# Side-chain swaps in a minibinder against a bacterial CaMKII association-domain protein

The target was a bacterial protein containing a calcium/calmodulin-dependent protein kinase II (CaMKII) association domain, and the sequence used may represent just one domain of it.

Target sequence: MTSATTRLLPAFAAVLLLAAGAAQARTETCQPTDEKKIAGLFDRWNDSLKTLDPAKVTANYAPDAVLLPTVANQPHATPAEINGYFVKFLKDQPQGAIDKRFIKIGCNLAQDVGTYTFSFKDGNKVSARYTFVYEFTGGKWLIVNHHSSAMPVKE

The site combined nonpolar target residues (Val71, Phe89, Phe120 and Val126) with charged helical residues (Lys88 and Asp92), a loop and strand running from Asp122 to Ser127, and the C-terminal stretch from Ala150 to Glu155. The binder was a helical, 76-residue minibinder.

Starting sequence: GLSAEQMEAILKYYLKRGDATGFWKEIEPHITTEEAAQQLLRVLHRVYREPLTDRQWFFIEGQKQKVQKHKDELAQ

Predicted structure:
């Protein structure tokens, strides 16, 4: 009886090494975080609105971020387009408040999804549904995707 | 109560001036029934079809949401 154990062990070890190599290929170190810290990223973005400086608001966004704002009919996929949106948006001195929130955290990636309400200096308020997607890159969490759509109103 | 034409005239006056607080202060006393609130929602929707600035779009969206909330309160 030839022991198949030795031949299976090398083949099994090779499979384990391949699996370990595949796991290693995925291993950017996951930065520790929690829902409170991810929720704080909205606060950072919302506080930047108070500066009334579109460059400071745009700095919350990754260079490759995509913004789908409530009132534009196309995505804003460059820093210049995102900055241009906030040049206009900040004129009304908006301030946001979270109404409902659901957070999901992955490895260096997080989602904050829900509804929020903006108050404006003219007394207007707009409620919307939002998605923020964040990535941890270059030592900081930046927005890579921001979608906002108005709450539906039935006629 | 106000007619649709009267509601639209009030809306266009405040929309042009960007004064959401003034709009609601002017029109709210006239919106005392669900039917009046529903008519105002239809008026807001029609004006939405006109060429509007981003600020005016936000104005219409916010006032639609406010009128819907008011309508829901009248139903209680």
């Amino acid at each position: 009886m030839t022991s198949a154990t030795t031949r299976l062990l090398p083949a099994f070890a090779a499979v384990l090494l391949l699996a370990a190599g595949a796991a290693q290929a995925r291993t950017e170190t996951c930065q520790p975080t929690d829902e409170k810290k991810i929720a704080g990223l909205f606060d950072r973005w919302n506080d930047s609105l108070k500066t009334l400086d579109p460059a400071k608001v745009t700095a919350n966004y990754a260079p490759d971020a995509v913004l789908l704002p409530t009132v534009a009919n196309q995505p804003h996929a460059t820093p210049a387009e995102i900055n241009g949106y906030f040049v206009k948006f900040l004129k009304d001195q908006p301030q946001g408040a979270i109404d409902k929130r659901f957070i999901k955290i992955g490895c260096n990636l997080a989602q904050d999804v829900g509804t929020y309400t903006f108050s404006f200096k003219d007394g207007n308020k707009v409620s919307a549904r939002y998605t923020f997607v964040y990535e941890f890159t270059g030592g900081k969490w930046l927005i890579v995707n921001h979608h906002s759509s108005a709450m539906p109103v039935k006629e | 109560g106000l007619s649709a034409e009267q509601m639209e005239a009030i809306l266009k006056y405040y929309l042009k001036r960007g004064d959401a607080t003034g709009f609601w202060k002017e029109i709210e006393p006239h919106i005392t029934t669900e039917e009046a609130a529903q008519q105002l929602l239809r008026v807001l929707h029609r004006v939405y079809r006109e060429p509007l600035t981003d600020r005016q779009w936000f104005f219409i969206e916010g006032q639609k949401q406010k009128v819907q909330k008011h309508k829901d309160e009248l139903a209680q």

All structures and outcomes were computational predictions, and nothing was measured in a laboratory. Each trial was made from, and compared with, the best design so far.

## 1. A20D

Binder Ala20, in helix 2, lay against target Asp122 and Asn124 and shared a backbone hydrogen bond with Asp122. The swap to aspartate was predicted to be strongly deleterious. The variant could not be placed reliably on the target, possibly because a larger, acidic side chain fitted poorly beside Asp122.

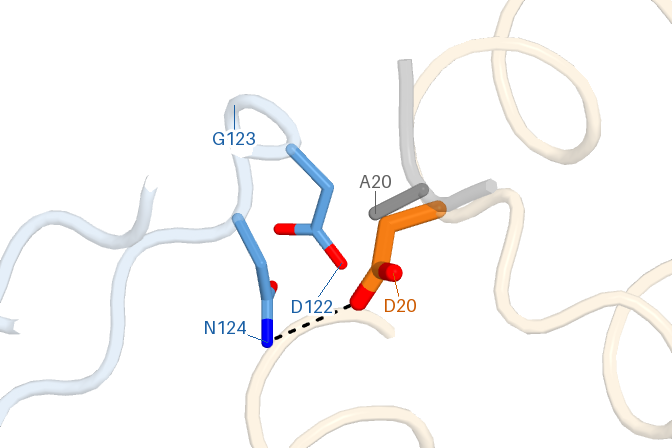
The A20D swap, with the old side chain in gray, the new one in orange, and target Asp122, Gly123 and Asn124 in blue. Here and below, any dashes link polar atoms that lie close in one sampled model; some don't hold up in repeat predictions, and the text doesn't count them.

## 2. K64L

Leucine replaced binder Lys64, a helix 4 residue that rested on target Val153. This variant underperformed in silico, and its binding mode was uncertain. Leucine would ordinarily suit a valine neighbor, so the charge or reach of lysine may have mattered near the acidic end of the target.

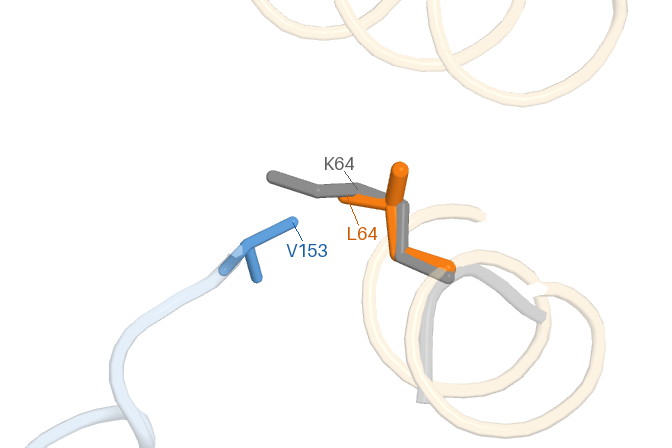
The K64L swap beside target Val153.

## 3. E61I

Binder Glu61, which touched target Ala150 from helix 4, became isoleucine. The swap was predicted to be beneficial and was carried forward. Ile61 contacted target Val126 instead, while binder Gln65 gained a hydrogen bond to the target Met151 backbone and contact with Val153. A branched hydrocarbon probably suited this nonpolar patch better than a carboxylate.

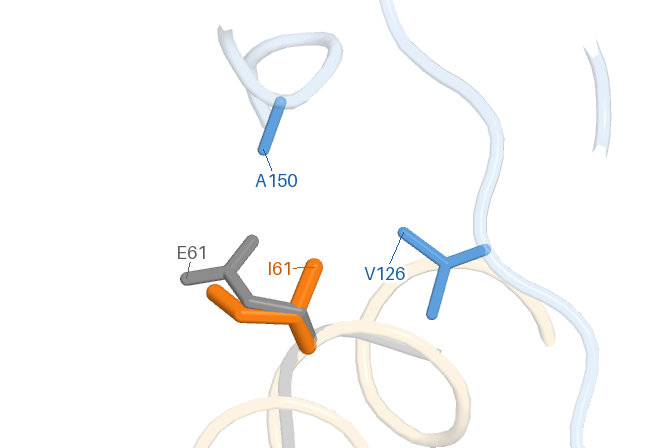
The E61I swap with target Val126 and Ala150.

## 4. D54G, I61M and Q65V

This trial changed three residues of binder helix 4. Asp54 had touched target Val71 and formed a salt bridge with Lys88, Ile61 had met Val126, and Gln65 had hydrogen-bonded to the Ser127 and Met151 backbones. Together, the swaps were computed to be highly unfavorable. No dependable complex emerged, perhaps because polar contacts were removed, although the individual effects could not be separated.

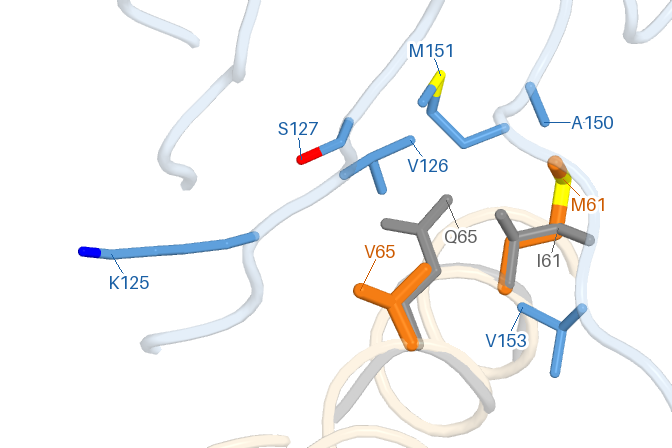
The Q65V and I61M swaps, overlaid on the earlier pose, near target Val126, Ser127 and Met151.

## 5. Q65M

Binder Gln65, which bonded to the backbones of target Ser127 and Met151 and leaned on Ser127 and Val153, was changed alone to methionine. The swap was predicted to destabilize the complex severely and left the binder's position unresolved. Methionine is similar in length but has no amide, suggesting that the hydrogen bonds mattered more than filling the space.

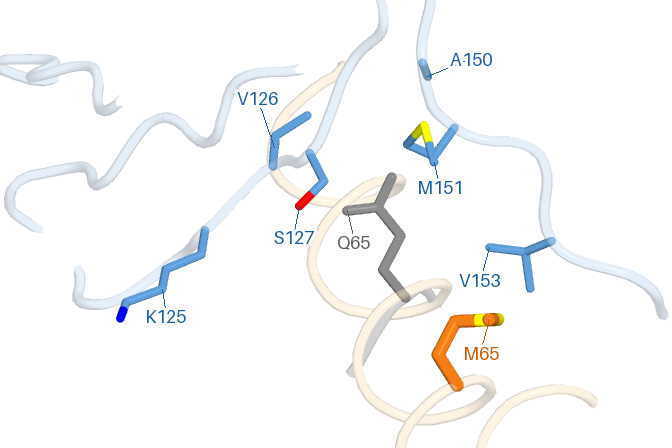
The Q65M swap, overlaid on the earlier pose, with target Ser127, Met151 and Val153.

## 6. F58D

Aspartate replaced binder Phe58, whose ring extended from helix 4 among target Val71, Phe89, Phe120 and Val126. The change was predicted to be very harmful, and no reliable arrangement was found. It presumably both emptied a hydrophobic pocket and brought a charge into oily surroundings.

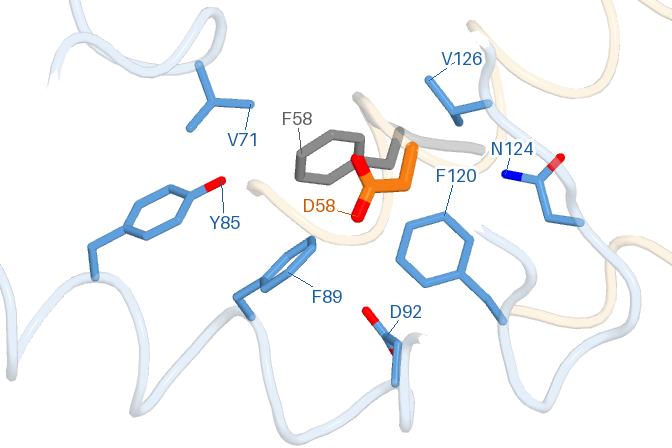
The F58D swap, superposed on the earlier pose, among target Val71, Phe89, Phe120 and Val126.

## 7. A20K

Binder Ala20, adjacent to target Asp122 and Asn124, was swapped for lysine. In silico, the variant underperformed by a wide margin and lacked a well-defined placement. Since side chains of either charge had fared badly here, limited room was a likelier cause than charge alone.

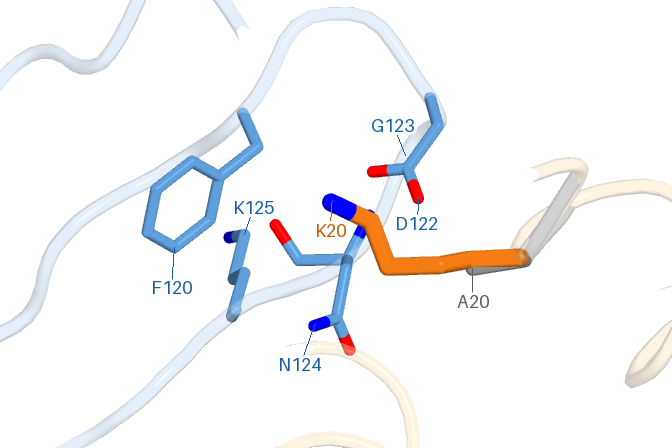
The A20K swap, superposed on the earlier pose, near target Asp122, Gly123 and Asn124.

## 8. W57F

Phenylalanine replaced binder Trp57, which sat against target Val71 from helix 4. The swap was computed to be unfavorable. Phe57 still reached Val71, but binder Ala20 no longer packed against target Asp122, and binder Gln65 lost its bond to the Met151 backbone. The different ring may have altered how the whole binder was seated.

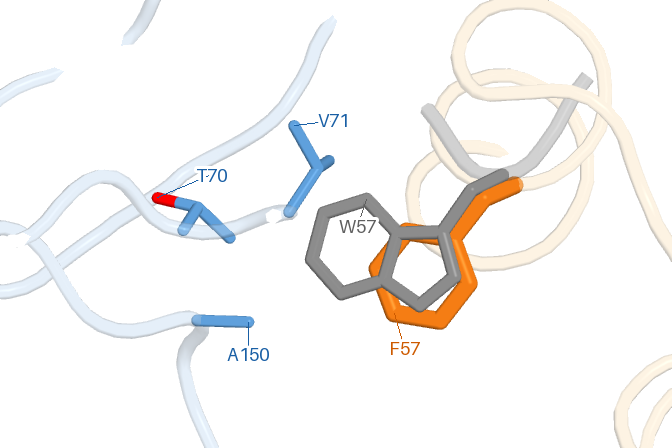
The W57F swap with target Thr70, Val71 and Ala150.

## 9. G62Q

Binder Gly62, in helix 4, only grazed target Asn124, Lys125 and Val126. Introducing glutamine was predicted to be highly deleterious, and no convincing bound arrangement resulted. The helix probably passed too close to the target strand to accommodate a long side chain.

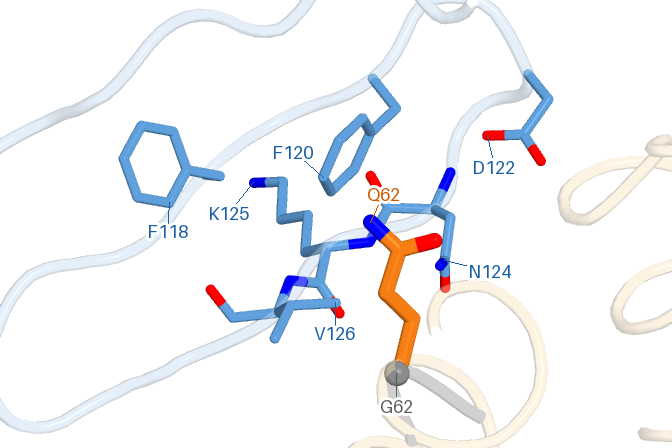
The G62Q swap, laid onto the earlier pose, facing target Asn124, Lys125 and Val126.

## 10. R55S

Serine replaced binder Arg55, a helix 4 residue that formed a salt bridge with target Asp92. This swap was predicted to stabilize the complex and was retained. Ser55 hydrogen-bonded to the same aspartate. The short side chain may have preserved a polar contact without the cost of immobilizing a flexible arginine.

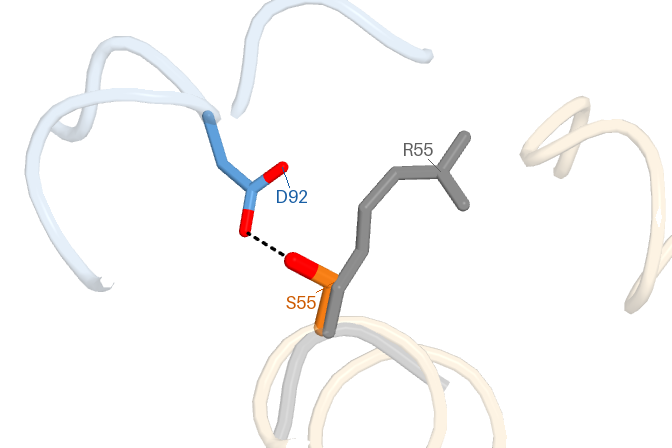
The R55S swap beside target Asp92.

## 11. Q38H

Binder Gln38, in helix 3, touched target Glu155 and hydrogen-bonded to its backbone. The swap to histidine was predicted to be neutral and was not kept. His38 maintained the contact without the bond, which suggested that this bond contributed little.

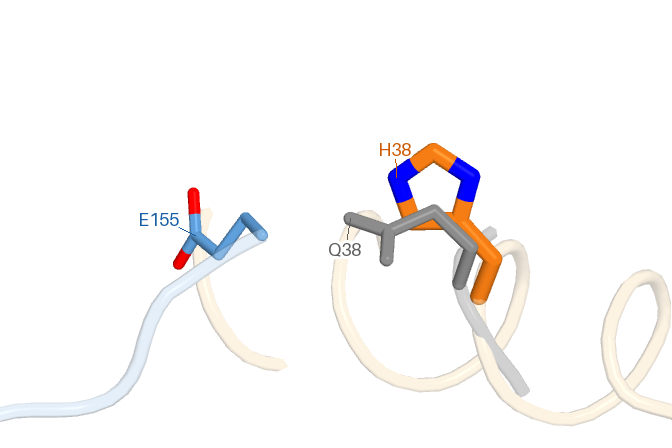
The Q38H swap beside target Glu155.

## 12. W57K

Binder Trp57, resting on target Val71, became lysine. The variant outperformed the best design so far in silico and took its place. Lys57 retained the Val71 contact, plausibly through its hydrocarbon stem, and binder Lys64 gained a salt bridge with target Glu155. An aromatic ring thus appeared unnecessary, and a flexible chain may have let the helix settle better.

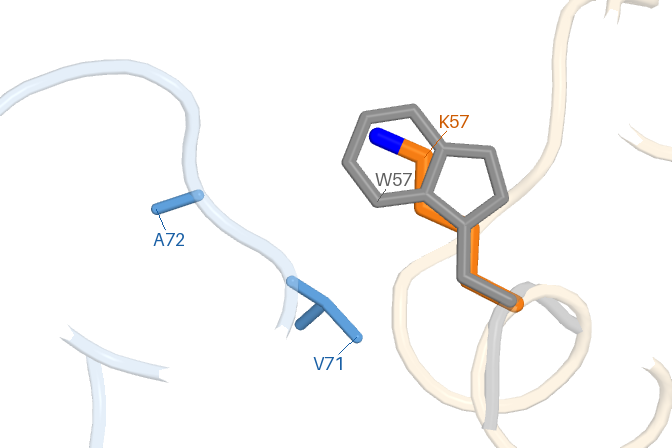
The W57K swap with target Val71 and Ala72.

## 13. T53S

Serine replaced binder Thr53, a loop residue with no consistent target contact. The swap was predicted to be harmless but offered no clear gain, so threonine stayed. Ser53 did not engage the target either, which probably explained why losing a methyl group mattered little.

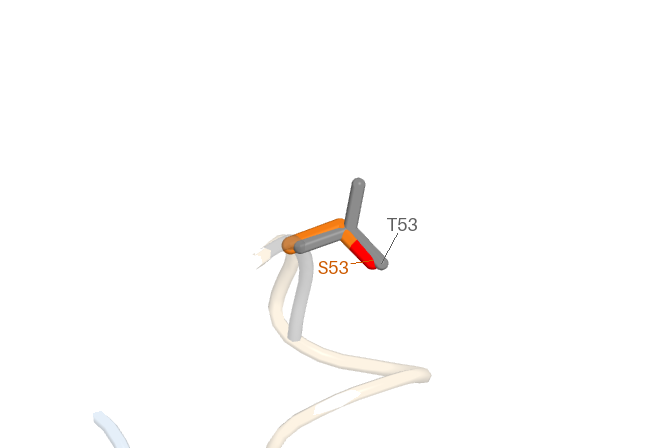
The T53S swap, with no target residue near enough to be drawn.

## 14. T21A, K64L and Q68R

Three binder residues changed together. Thr21, in helix 2, had hydrogen-bonded to the target Asp122 backbone. Lys64 and Gln68, in helix 4, had both touched target Val153, with Lys64 also pairing with Glu155 and Gln68 bonding to the Lys154 backbone. The combination was predicted to destabilize the complex greatly, and it yielded no trustworthy placement. K64L had been unfavorable alone in an earlier design and may have contributed, but the share of each swap was unknown.

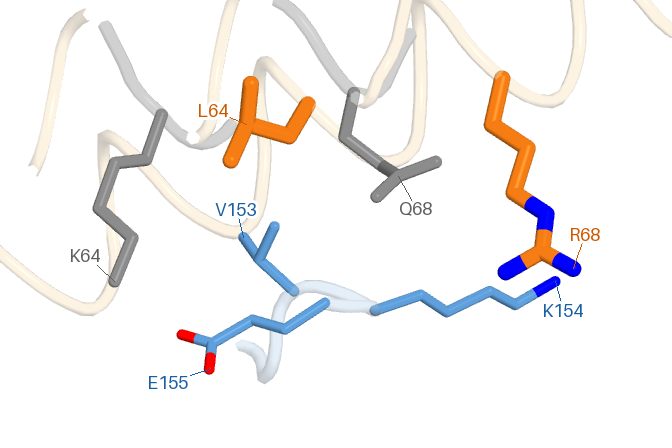
The Q68R and K64L swaps, overlaid on the earlier pose, with target Val153, Lys154 and Glu155.

## 15. D19N

Binder Asp19, a loop residue that just brushed target Asp122, became asparagine. The predicted effect was neutral, and the swap was not adopted. Asn19 remained equally peripheral, so any repulsion between the two aspartates had probably been weak.

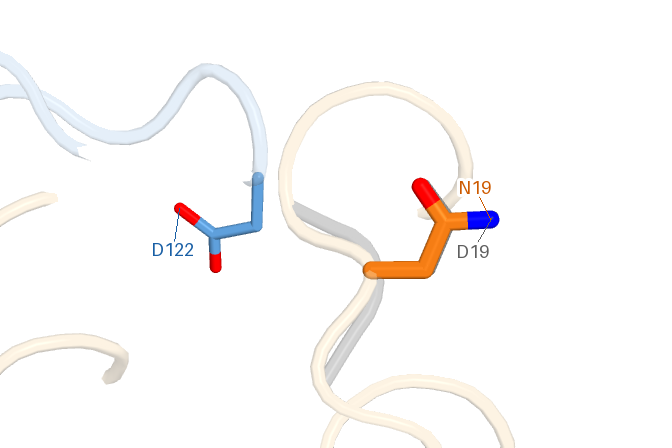
The D19N swap near target Asp122.

## 16. A20K

Lysine again replaced binder Ala20, which touched target Asn124 in the design now carrying Ser55 and Lys57. The swap was computed to be strongly unfavorable. Lys20 formed a salt bridge with target Asp122, and binder Lys57 and Ile61 gained contacts with Val71 and Ala150, respectively. However, binder Thr21 lost its backbone-to-backbone hydrogen bond with Asp122. Close backbone pairing seemed to be worth more than the added charge pair.

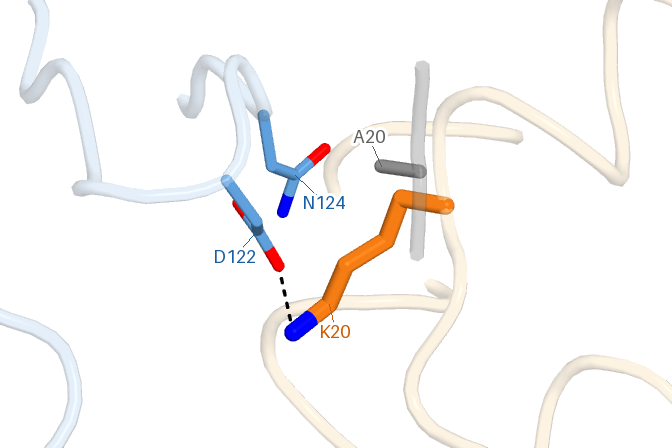
The A20K swap with target Asp122 and Asn124.

## 17. L41I, H45F and I60A

In binder helix 3, Leu41 had skimmed target Val153 and Lys154, and His45 had hydrogen-bonded to Glu155. Ile60, in helix 4, had no lasting target contact. Swapping all three was predicted to be helpful, and the set was carried forward.

Ile41 rested on target Val153, Phe45 lay along Val153, Lys154 and Glu155, and Ala60 remained unengaged. Binder Arg49 gained a salt bridge to Glu155 as Lys64 lost its own, binder Gln38 bonded to the Lys154 backbone, and Ala20 regained contact with target Asp122. Better nonpolar coverage of the target's tail was a plausible cause, although no swap was tested alone.

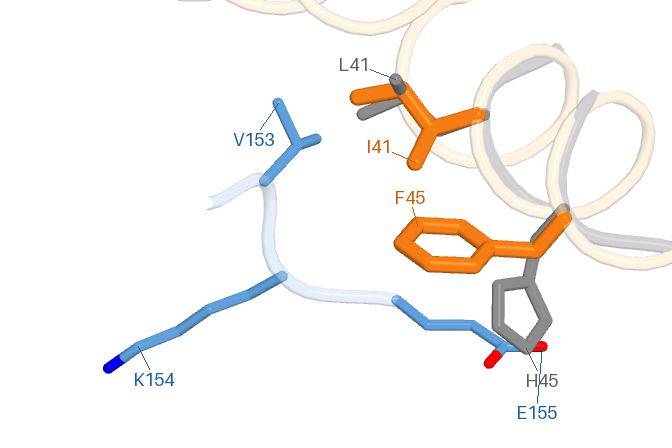
The H45F and L41I swaps with target Val153, Lys154 and Glu155.

## 18. K57F

Phenylalanine replaced binder Lys57, which by now both touched target Val71 and hydrogen-bonded to its backbone. The swap was predicted to be severely harmful, leaving no credible binding mode. Phenylalanine had now fared worse than both tryptophan and lysine, perhaps because it alone lacks a side-chain hydrogen-bond donor, though no such bond had been seen for tryptophan.

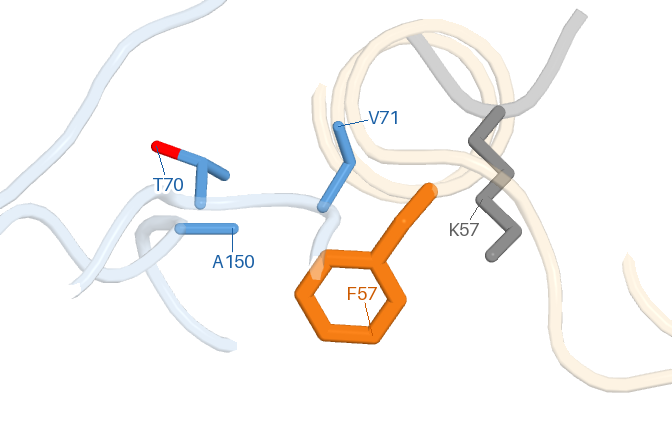
The K57F swap, laid onto the earlier pose, near target Thr70, Val71 and Ala150.

## Overall best design

The design from trial 17 was the best overall and far outperformed the start in silico. It carried L41I, H45F, R55S, W57K, I60A and E61I, and its interface was predicted with confidence.

Final sequence: GLSAEQMEAILKYYLKRGDATGFWKEIEPHITTEEAAQQLIRVLFRVYREPLTDSQKFFAIGQKQKVQKHKDELAQ

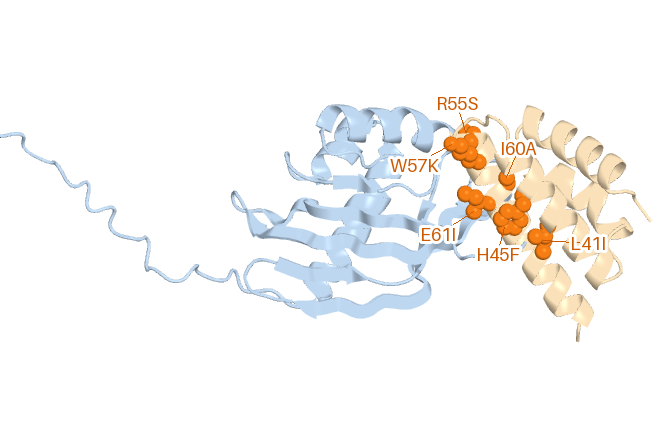
The whole final complex, with the target in pale blue, the binder in pale orange, and side chains that differ from the start as orange spheres.

## What the target favored in a binder

Binder helix 4 carried most of the modelled interface. The predictions favored phenylalanine at position 58 in the hydrophobic pocket, a branched nonpolar residue at 61 against target Val126, and a glutamine amide at 65 for the Ser127 and Met151 backbones. They also preferred glycine at 62, serine at 55 facing target Asp92, and lysine at 57 and 64.

On the flanks, they favored a small alanine at binder position 20, with Ala20 and Thr21 pairing with the target Asp122 backbone. Nonpolar residues at 41 and 45 along the target's tail were supported only as a set with Ala60, and the polar contacts of binder Thr21, Asp54 and Gln68 were probed only in combined swaps.

The predictions argued against larger, charged residues at binder position 20, a long side chain at 62, an acid at 58, phenylalanine at 57, and nonpolar replacements at 64 or 65.